Mutational analysis of a nanobody against an archaeal MPN domain protein

An aspartate near the end of a helix, between a hydrophobic patch and an arginine-bearing loop, marked the site studied on the target, an MPN domain-containing protein from Euryarchaeota. All structures and binding outcomes described here were computed, not measured.

Target sequence: MKRVTAIARKTLRMILEASRDMYPREFGAILRAEEGTITELILVPGTVSGKRHAIFQLHTLPADFSVVGTVHSHPSGVYEPSDEDRALFNKFGGIHLITGYPYTEDSWAAWTNKGERTSLKVVT

Starting nanobody (VHH) sequence: EVQLLESGGGEVQPGGSLRLSCAASGFTYEVLYMSWYRQAPGKQREWVSVIFYKGIIFYAESVKGRFTISRDNAKNTLYLQMSSLRAEDTAVYYCARAGELSDGSWFESWGQGTLVTVKP

Predicted starting complex, target first:
Amino acid sequence: MKRVTAIARKTLRMILEASRDMYPREFGAILRAEEGTITELILVPGTVSGKRHAIFQLHTLPADFSVVGTVHSHPSGVYEPSDEDRALFNKFGGIHLITGYPYTEDSWAAWTNKGERTSLKVVT
Amino acid sequence: EVQLLESGGGEVQPGGSLRLSCAASGFTYEVLYMSWYRQAPGKQREWVSVIFYKGIIFYAESVKGRFTISRDNAKNTLYLQMSSLRAEDTAVYYCARAGELSDGSWFESWGQGTLVTVKP
Repeated sequence: MKRVTAIARKTLRMILEASRDMYPREFGAILRAEEGTITELILVPGTVSGKRHAIFQLHTLPADFSVVGTVHSHPSGVYEPSDEDRALFNKFGGIHLITGYPYTEDSWAAWTNKGERTSLKVVT
Repeated sequence: EVQLLESGGGEVQPGGSLRLSCAASGFTYEVLYMSWYRQAPGKQREWVSVIFYKGIIFYAESVKGRFTISRDNAKNTLYLQMSSLRAEDTAVYYCARAGELSDGSWFESWGQGTLVTVKP
């Protein structure tokens, strides 16, 4: 699997707009990448035990080599991971995005599976 | 338990149109978003379109400009108007719904699918 270094602008815009629509609820999705660029979302994670935290139980997804991580939104506006988020990132692996209210093009950050901030290039 | 039933599938010539419907029945839940997916033979299920709680809409690039998602909340029904159909649109089409219970927990429901066949 290629190292994820980028996200498509269309995909980022979808994430931010969905986050706004879902406010004050959390939005969550699974990230799929092609050639190291995040290009698609899986919008329905397929868990029956879900909470407001949309990415709960994500490890039950079928194996899909294009799946590279998760995204969820923070209605609080803080786009740093909680302890619960860090535990999920470690368990899931890969790369993780958090968006924060007001969900502008600047209101998000990427995180490694160890909960460390990283960066993604936004591409067209 | 929410039940989703797709209808409106069938055979169509290339360039033709179909309107899919997805009626929901059962308990009333807070609907967070509704979406269409499709699965062609031998392929993974593919997202097609979504409409979110407050009405924002997205389409997969492969269908943008040709398919239109809409909903009728009074009838608890989701629609997909498909036009300019192509052979690669042949698939079983599924509707899905993400809902929220009063305790804040989420659930996901899927229909059984409706077959769309676009003749070569």

Numbering is sequential along each chain rather than by an antibody scheme, and residues belong to the binder unless marked as the target's. Initially, CDR2 surrounded that aspartate, target D21, with F52 also lying against target A18, M22 and F27. Y33 and V50 covered target L43, while E30 and E100 formed salt bridges with target R25.

Given S35->I, V50->D and F58->L, the model expected greatly diminished binding, and the starting design was kept. V50 had rested on target L43, and F58 on target M14 and E17. The variant could not be placed reliably. Burying a carboxylate against leucine was a plausible cause, although it was not tested alone.

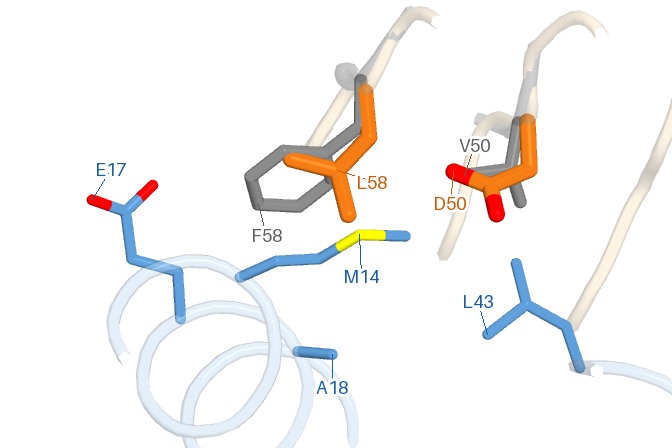
F58->L and V50->D laid onto the earlier pose near target M14, E17 and L43, with old side chains gray, new ones orange and target residues blue. These views use one predicted model apiece and draw its polar contacts as dashes; the text goes by what most predictions agree on, which may be fewer bonds.

After Y53->R, I56->L and W106->Y, the binder showed a large gain in predicted affinity and became the best design so far. L56 reached target E17 as well as D21, and the ring at 106 moved from target M22 and G50 to target R25 and G46. Broader coverage of the helix may have helped, despite R53 lying near the like charge of target R25.

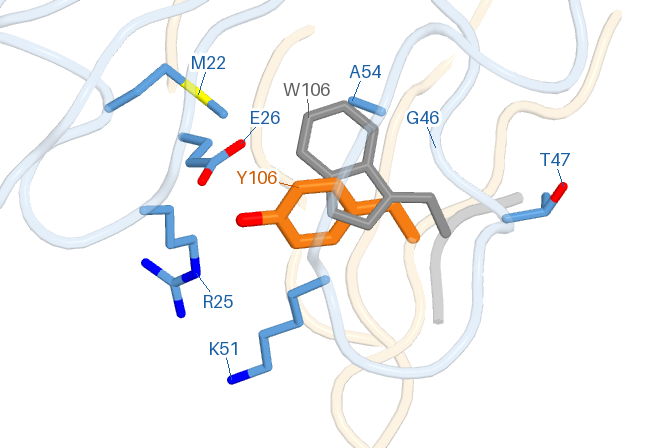
W106->Y near target M22, R25 and G46.

Following M34->S, K54->R and A98->L, the complex was predicted to be less stable, and the mutations were dropped. R54 added hydrogen bonds with target D21 and Y23, and L98 met target P45, so the contacts did not explain the loss. Position 34 had no steady target contact, but replacing a normally buried methionine may have loosened the fold.

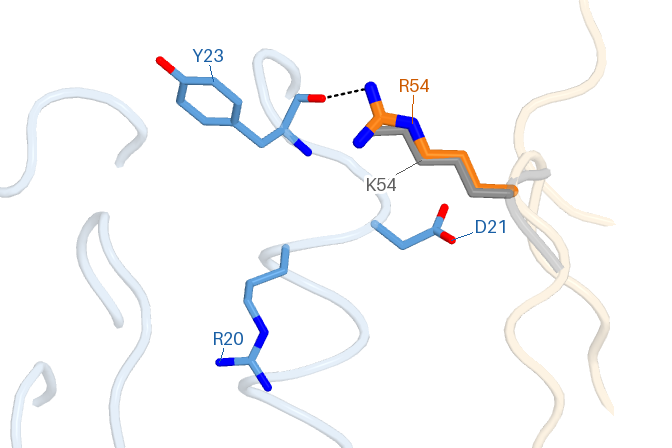
K54->R near target R20, D21 and Y23.

The next variant combined L32->R, Y106->N and F107->Y. Relative to the best design so far, computed affinity was sharply lowered, and no dependable pose emerged. L32 had touched target M22 and R25, so arginine there risked repulsion, while N106 removed a ring from target R25 and G46.

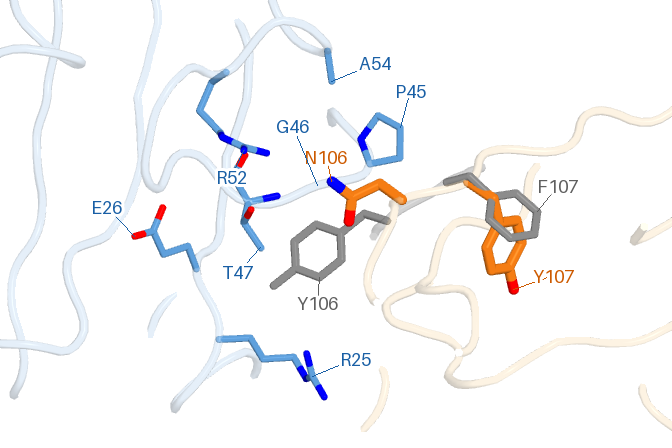
Y106->N and F107->Y near target R25, P45 and G46.

When the binder took on L32->F, F52->Y and Y106->H, the predicted result was a large loss of binding, with an uncertain pose. The hollow around F52, lined by target A18, M22 and F27, may have had no room for a hydroxyl. The other two mutations both bordered target R25 and could also have contributed.

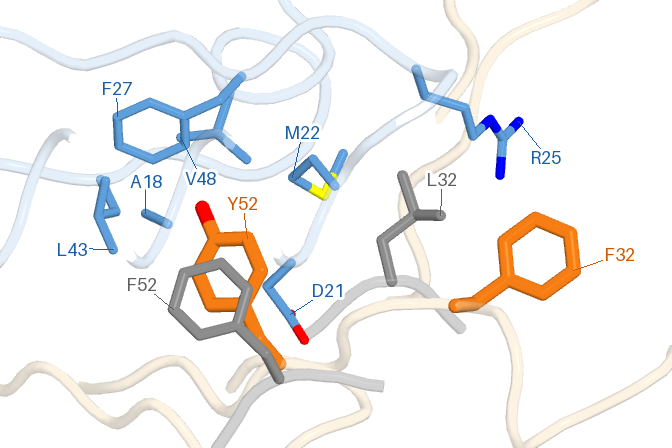
F52->Y and L32->F near target A18, M22, R25 and F27.

With E30->Q, S35->R and E108->P, the model expected much weaker binding and gave no trustworthy arrangement. Q30 removed a charge paired with target R25, and proline replaced a residue resting on target P45. S35 had made no steady target contact, but a long, charged arginine there may have crowded the interface.

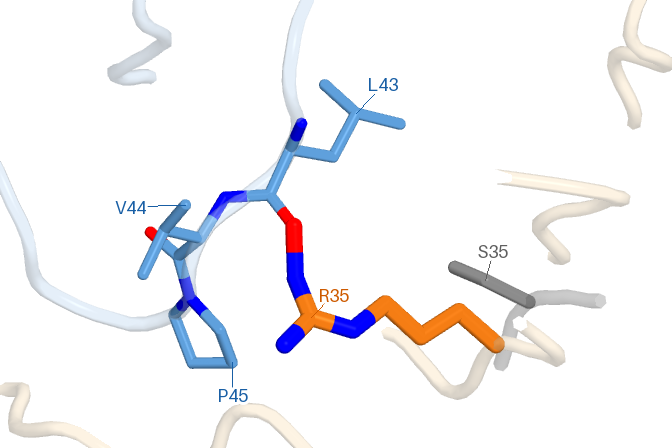
S35->R near target L43, V44 and P45.

After K54->R, F58->I and E100->D, the binder gained predicted affinity, and all three mutations were carried forward. R54 formed a salt bridge with target D21 that lysine had lacked, and D100 kept the one with target R25. I58 left target M14 and E17 and only grazed target L41. The pose shifted, bringing Y37 onto target P45 and W47 onto target I42 and L43, while E30 lost its salt bridge. Either the new ion pair or this framework packing could have accounted for the gain.

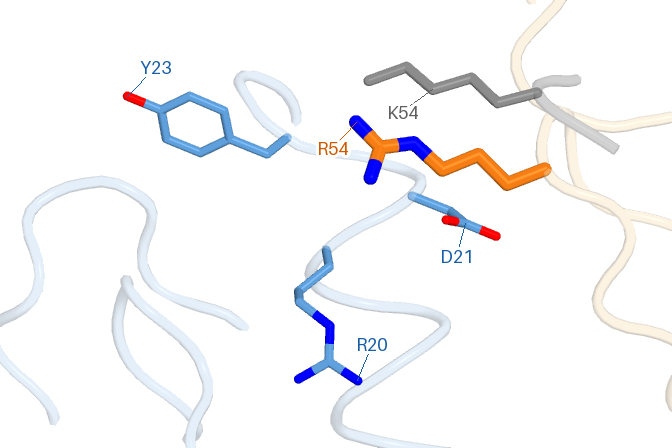
K54->R beside target R20, D21 and Y23.

Following M34->Q, G99->Y and S102->G, the modelled complex was less stable. None of these positions steadily touched the target before or after. However, L32 left target M22 and R54 lost its salt bridge with target D21, suggesting an indirect effect on loop placement.

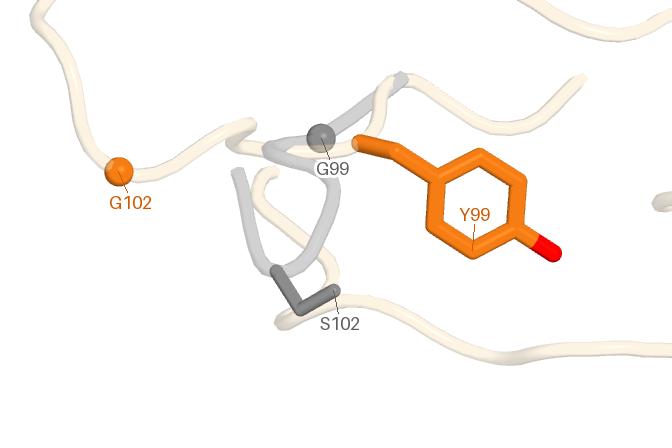
S102->G and G99->Y, with the old binder laid onto the new pose and no target residue close enough to draw.

Another variant carried R53->L, R54->K and L56->K. Its predicted affinity fell far below that of the best design so far. L53 gave up hydrogen bonds to the backbone of target D21 and Y23, and K54 touched target D21 without a salt bridge. A new ion pair between K56 and target E17 apparently could not compensate.

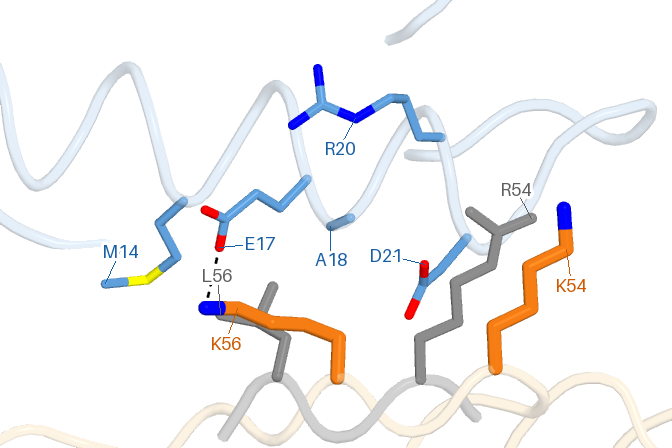
L56->K and R54->K near target E17, A18 and D21.

Introducing L32->G, R53->Y and D100->N resulted in a large predicted loss of binding and left the pose unresolved. The mutations removed the side chain covering target M22, the arginine bonded to the target backbone, and the charge facing target R25. Their effects could not be separated.

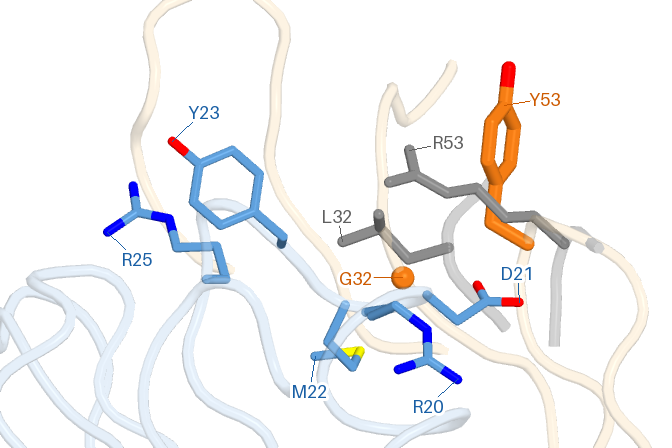
R53->Y and L32->G near target D21, M22, Y23 and R25.

Given L32->V, Y33->F and R53->K, the model expected greatly diminished binding. The shorter V32 only brushed target M22, F33 kept target V48 but lost target M22, and K53 made no lasting contact. Even conservative changes seemed costly here, perhaps because lysine cannot reproduce arginine's spread of hydrogen-bond donors and valine lacks leucine's reach.

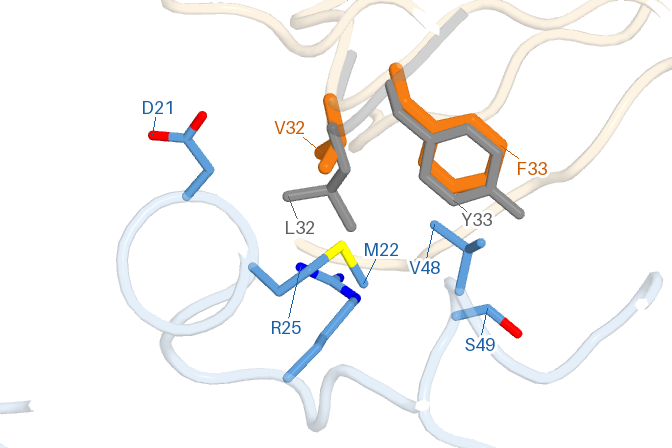
L32->V and Y33->F near target D21, M22 and V48.

After F52->Y, R53->D and E108->F, the binder showed a steep loss in predicted affinity and could not be positioned with confidence. Tyrosine again brought a hydroxyl to a largely nonpolar hollow. Aspartate could not donate the side-chain hydrogen bonds of R53 and may have been repelled by target D21.

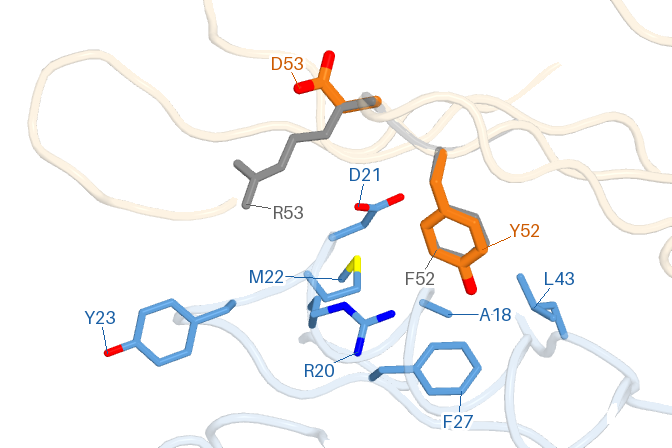
F52->Y and R53->D laid onto the earlier pose near target A18, D21, Y23 and F27.

Following L32->M, V50->M and E108->S, the complex was computed to be far less stable, with no reliable geometry. E108 had only skimmed target G46, whereas L32 and V50 had sat against target M22 and L43. Methionine preserved their hydrophobicity, so shape may have mattered at one or both positions.

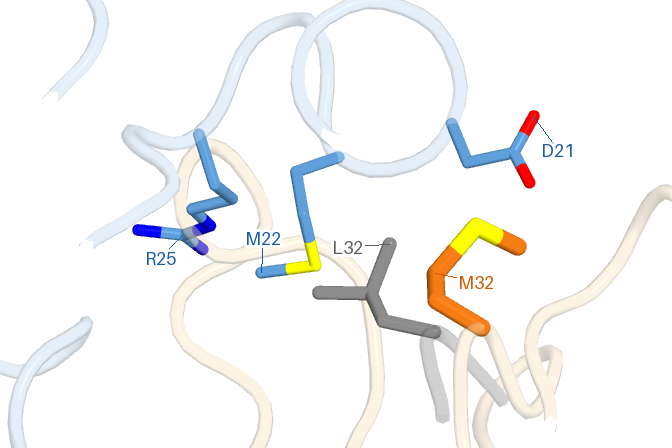
L32->M laid onto the earlier pose near target D21, M22 and R25.

R54->N, S105->D and E108->F were then combined. Predicted affinity was greatly lowered relative to the best design so far. N54 replaced the salt bridge to target D21 with a hydrogen bond, a possible cause, although R53 took up an ion pair with that residue. D105 remained marginal to target R25, and new contacts of F108 with target P45 and G46 did not rescue the variant.

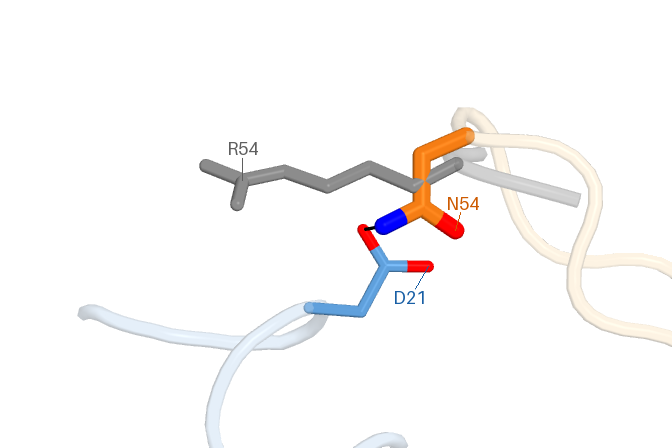
R54->N beside target D21.

When the binder took on D100->K, Y106->W and F107->L, predicted binding improved, and this variant became the best design so far. Where tyrosine had met target R25 and S49, W106 spanned target P24, R25 and V48. L107 lightly touched target V48, and A98 settled against it too. K100 made no steady contact, suggesting that wider packing outweighed the lost salt bridge with target R25.

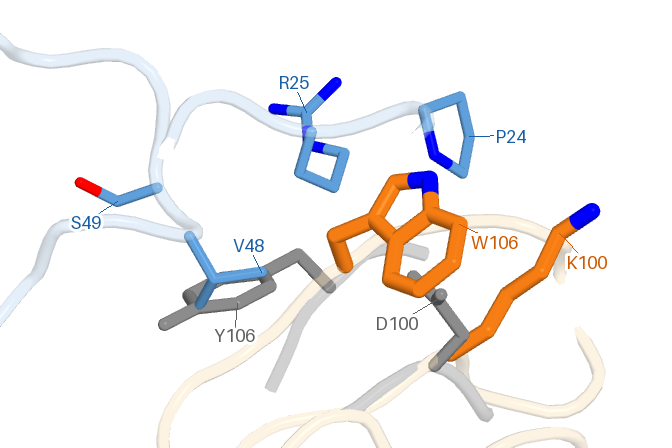
Y106->W and D100->K near target P24, R25, V48 and S49.

Given R54->K, I58->L and L107->F, the model expected much weaker binding, and the mutations were not kept. R54 had paired with target D21, I58 had by then come to rest on target M14, and L107 had bordered target V48. No credible pose was obtained, so disruption of the ion pair remained only one possible explanation.

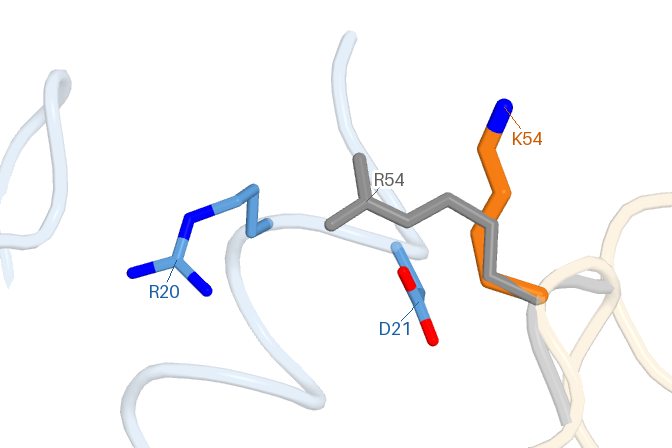
R54->K laid onto the earlier pose near target R20 and D21.

The best design overall carried Y53->R, K54->R, I56->L, F58->I, E100->K and F107->L, with position 106 back to tryptophan. It was predicted to bind far better than the starting design, through a confidently modelled interface.

Final sequence: EVQLLESGGGEVQPGGSLRLSCAASGFTYEVLYMSWYRQAPGKQREWVSVIFRRGLIIYAESVKGRFTISRDNAKNTLYLQMSSLRAEDTAVYYCARAGKLSDGSWLESWGQGTLVTVKP

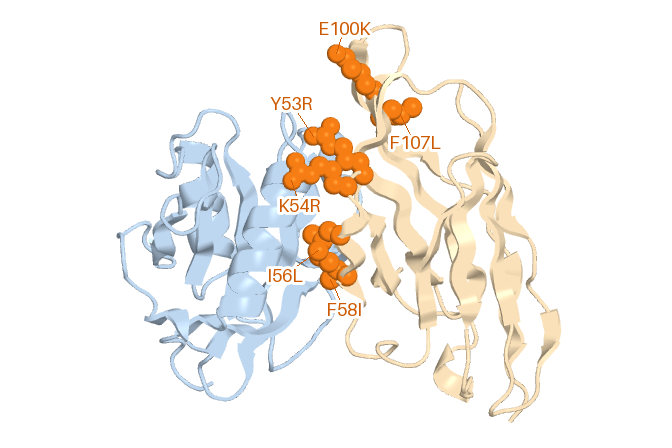
The final complex, with the target pale blue, the binder pale orange and side chains that differ from the start as orange spheres.

Overall, the predictions favored an interface centered on target D21 and M22: phenylalanine at 52 in the hollow, arginine at 53 bonded to the target backbone, and arginine at 54 paired with the aspartate. Around this core they favored L32 and Y33 on target M22, aliphatic side chains at 56 and 58 along the helix, and V50, W47 and Y37 over the stretch from target I42 to P45. A large aromatic at 106 suited target R25, whereas salt bridges to that arginine appeared dispensable. Changes to avoid, each seen only alongside other mutations, included replacing L32, M34, S35 or V50, adding a hydroxyl at 52, and exchanging either CDR2 arginine, even for lysine.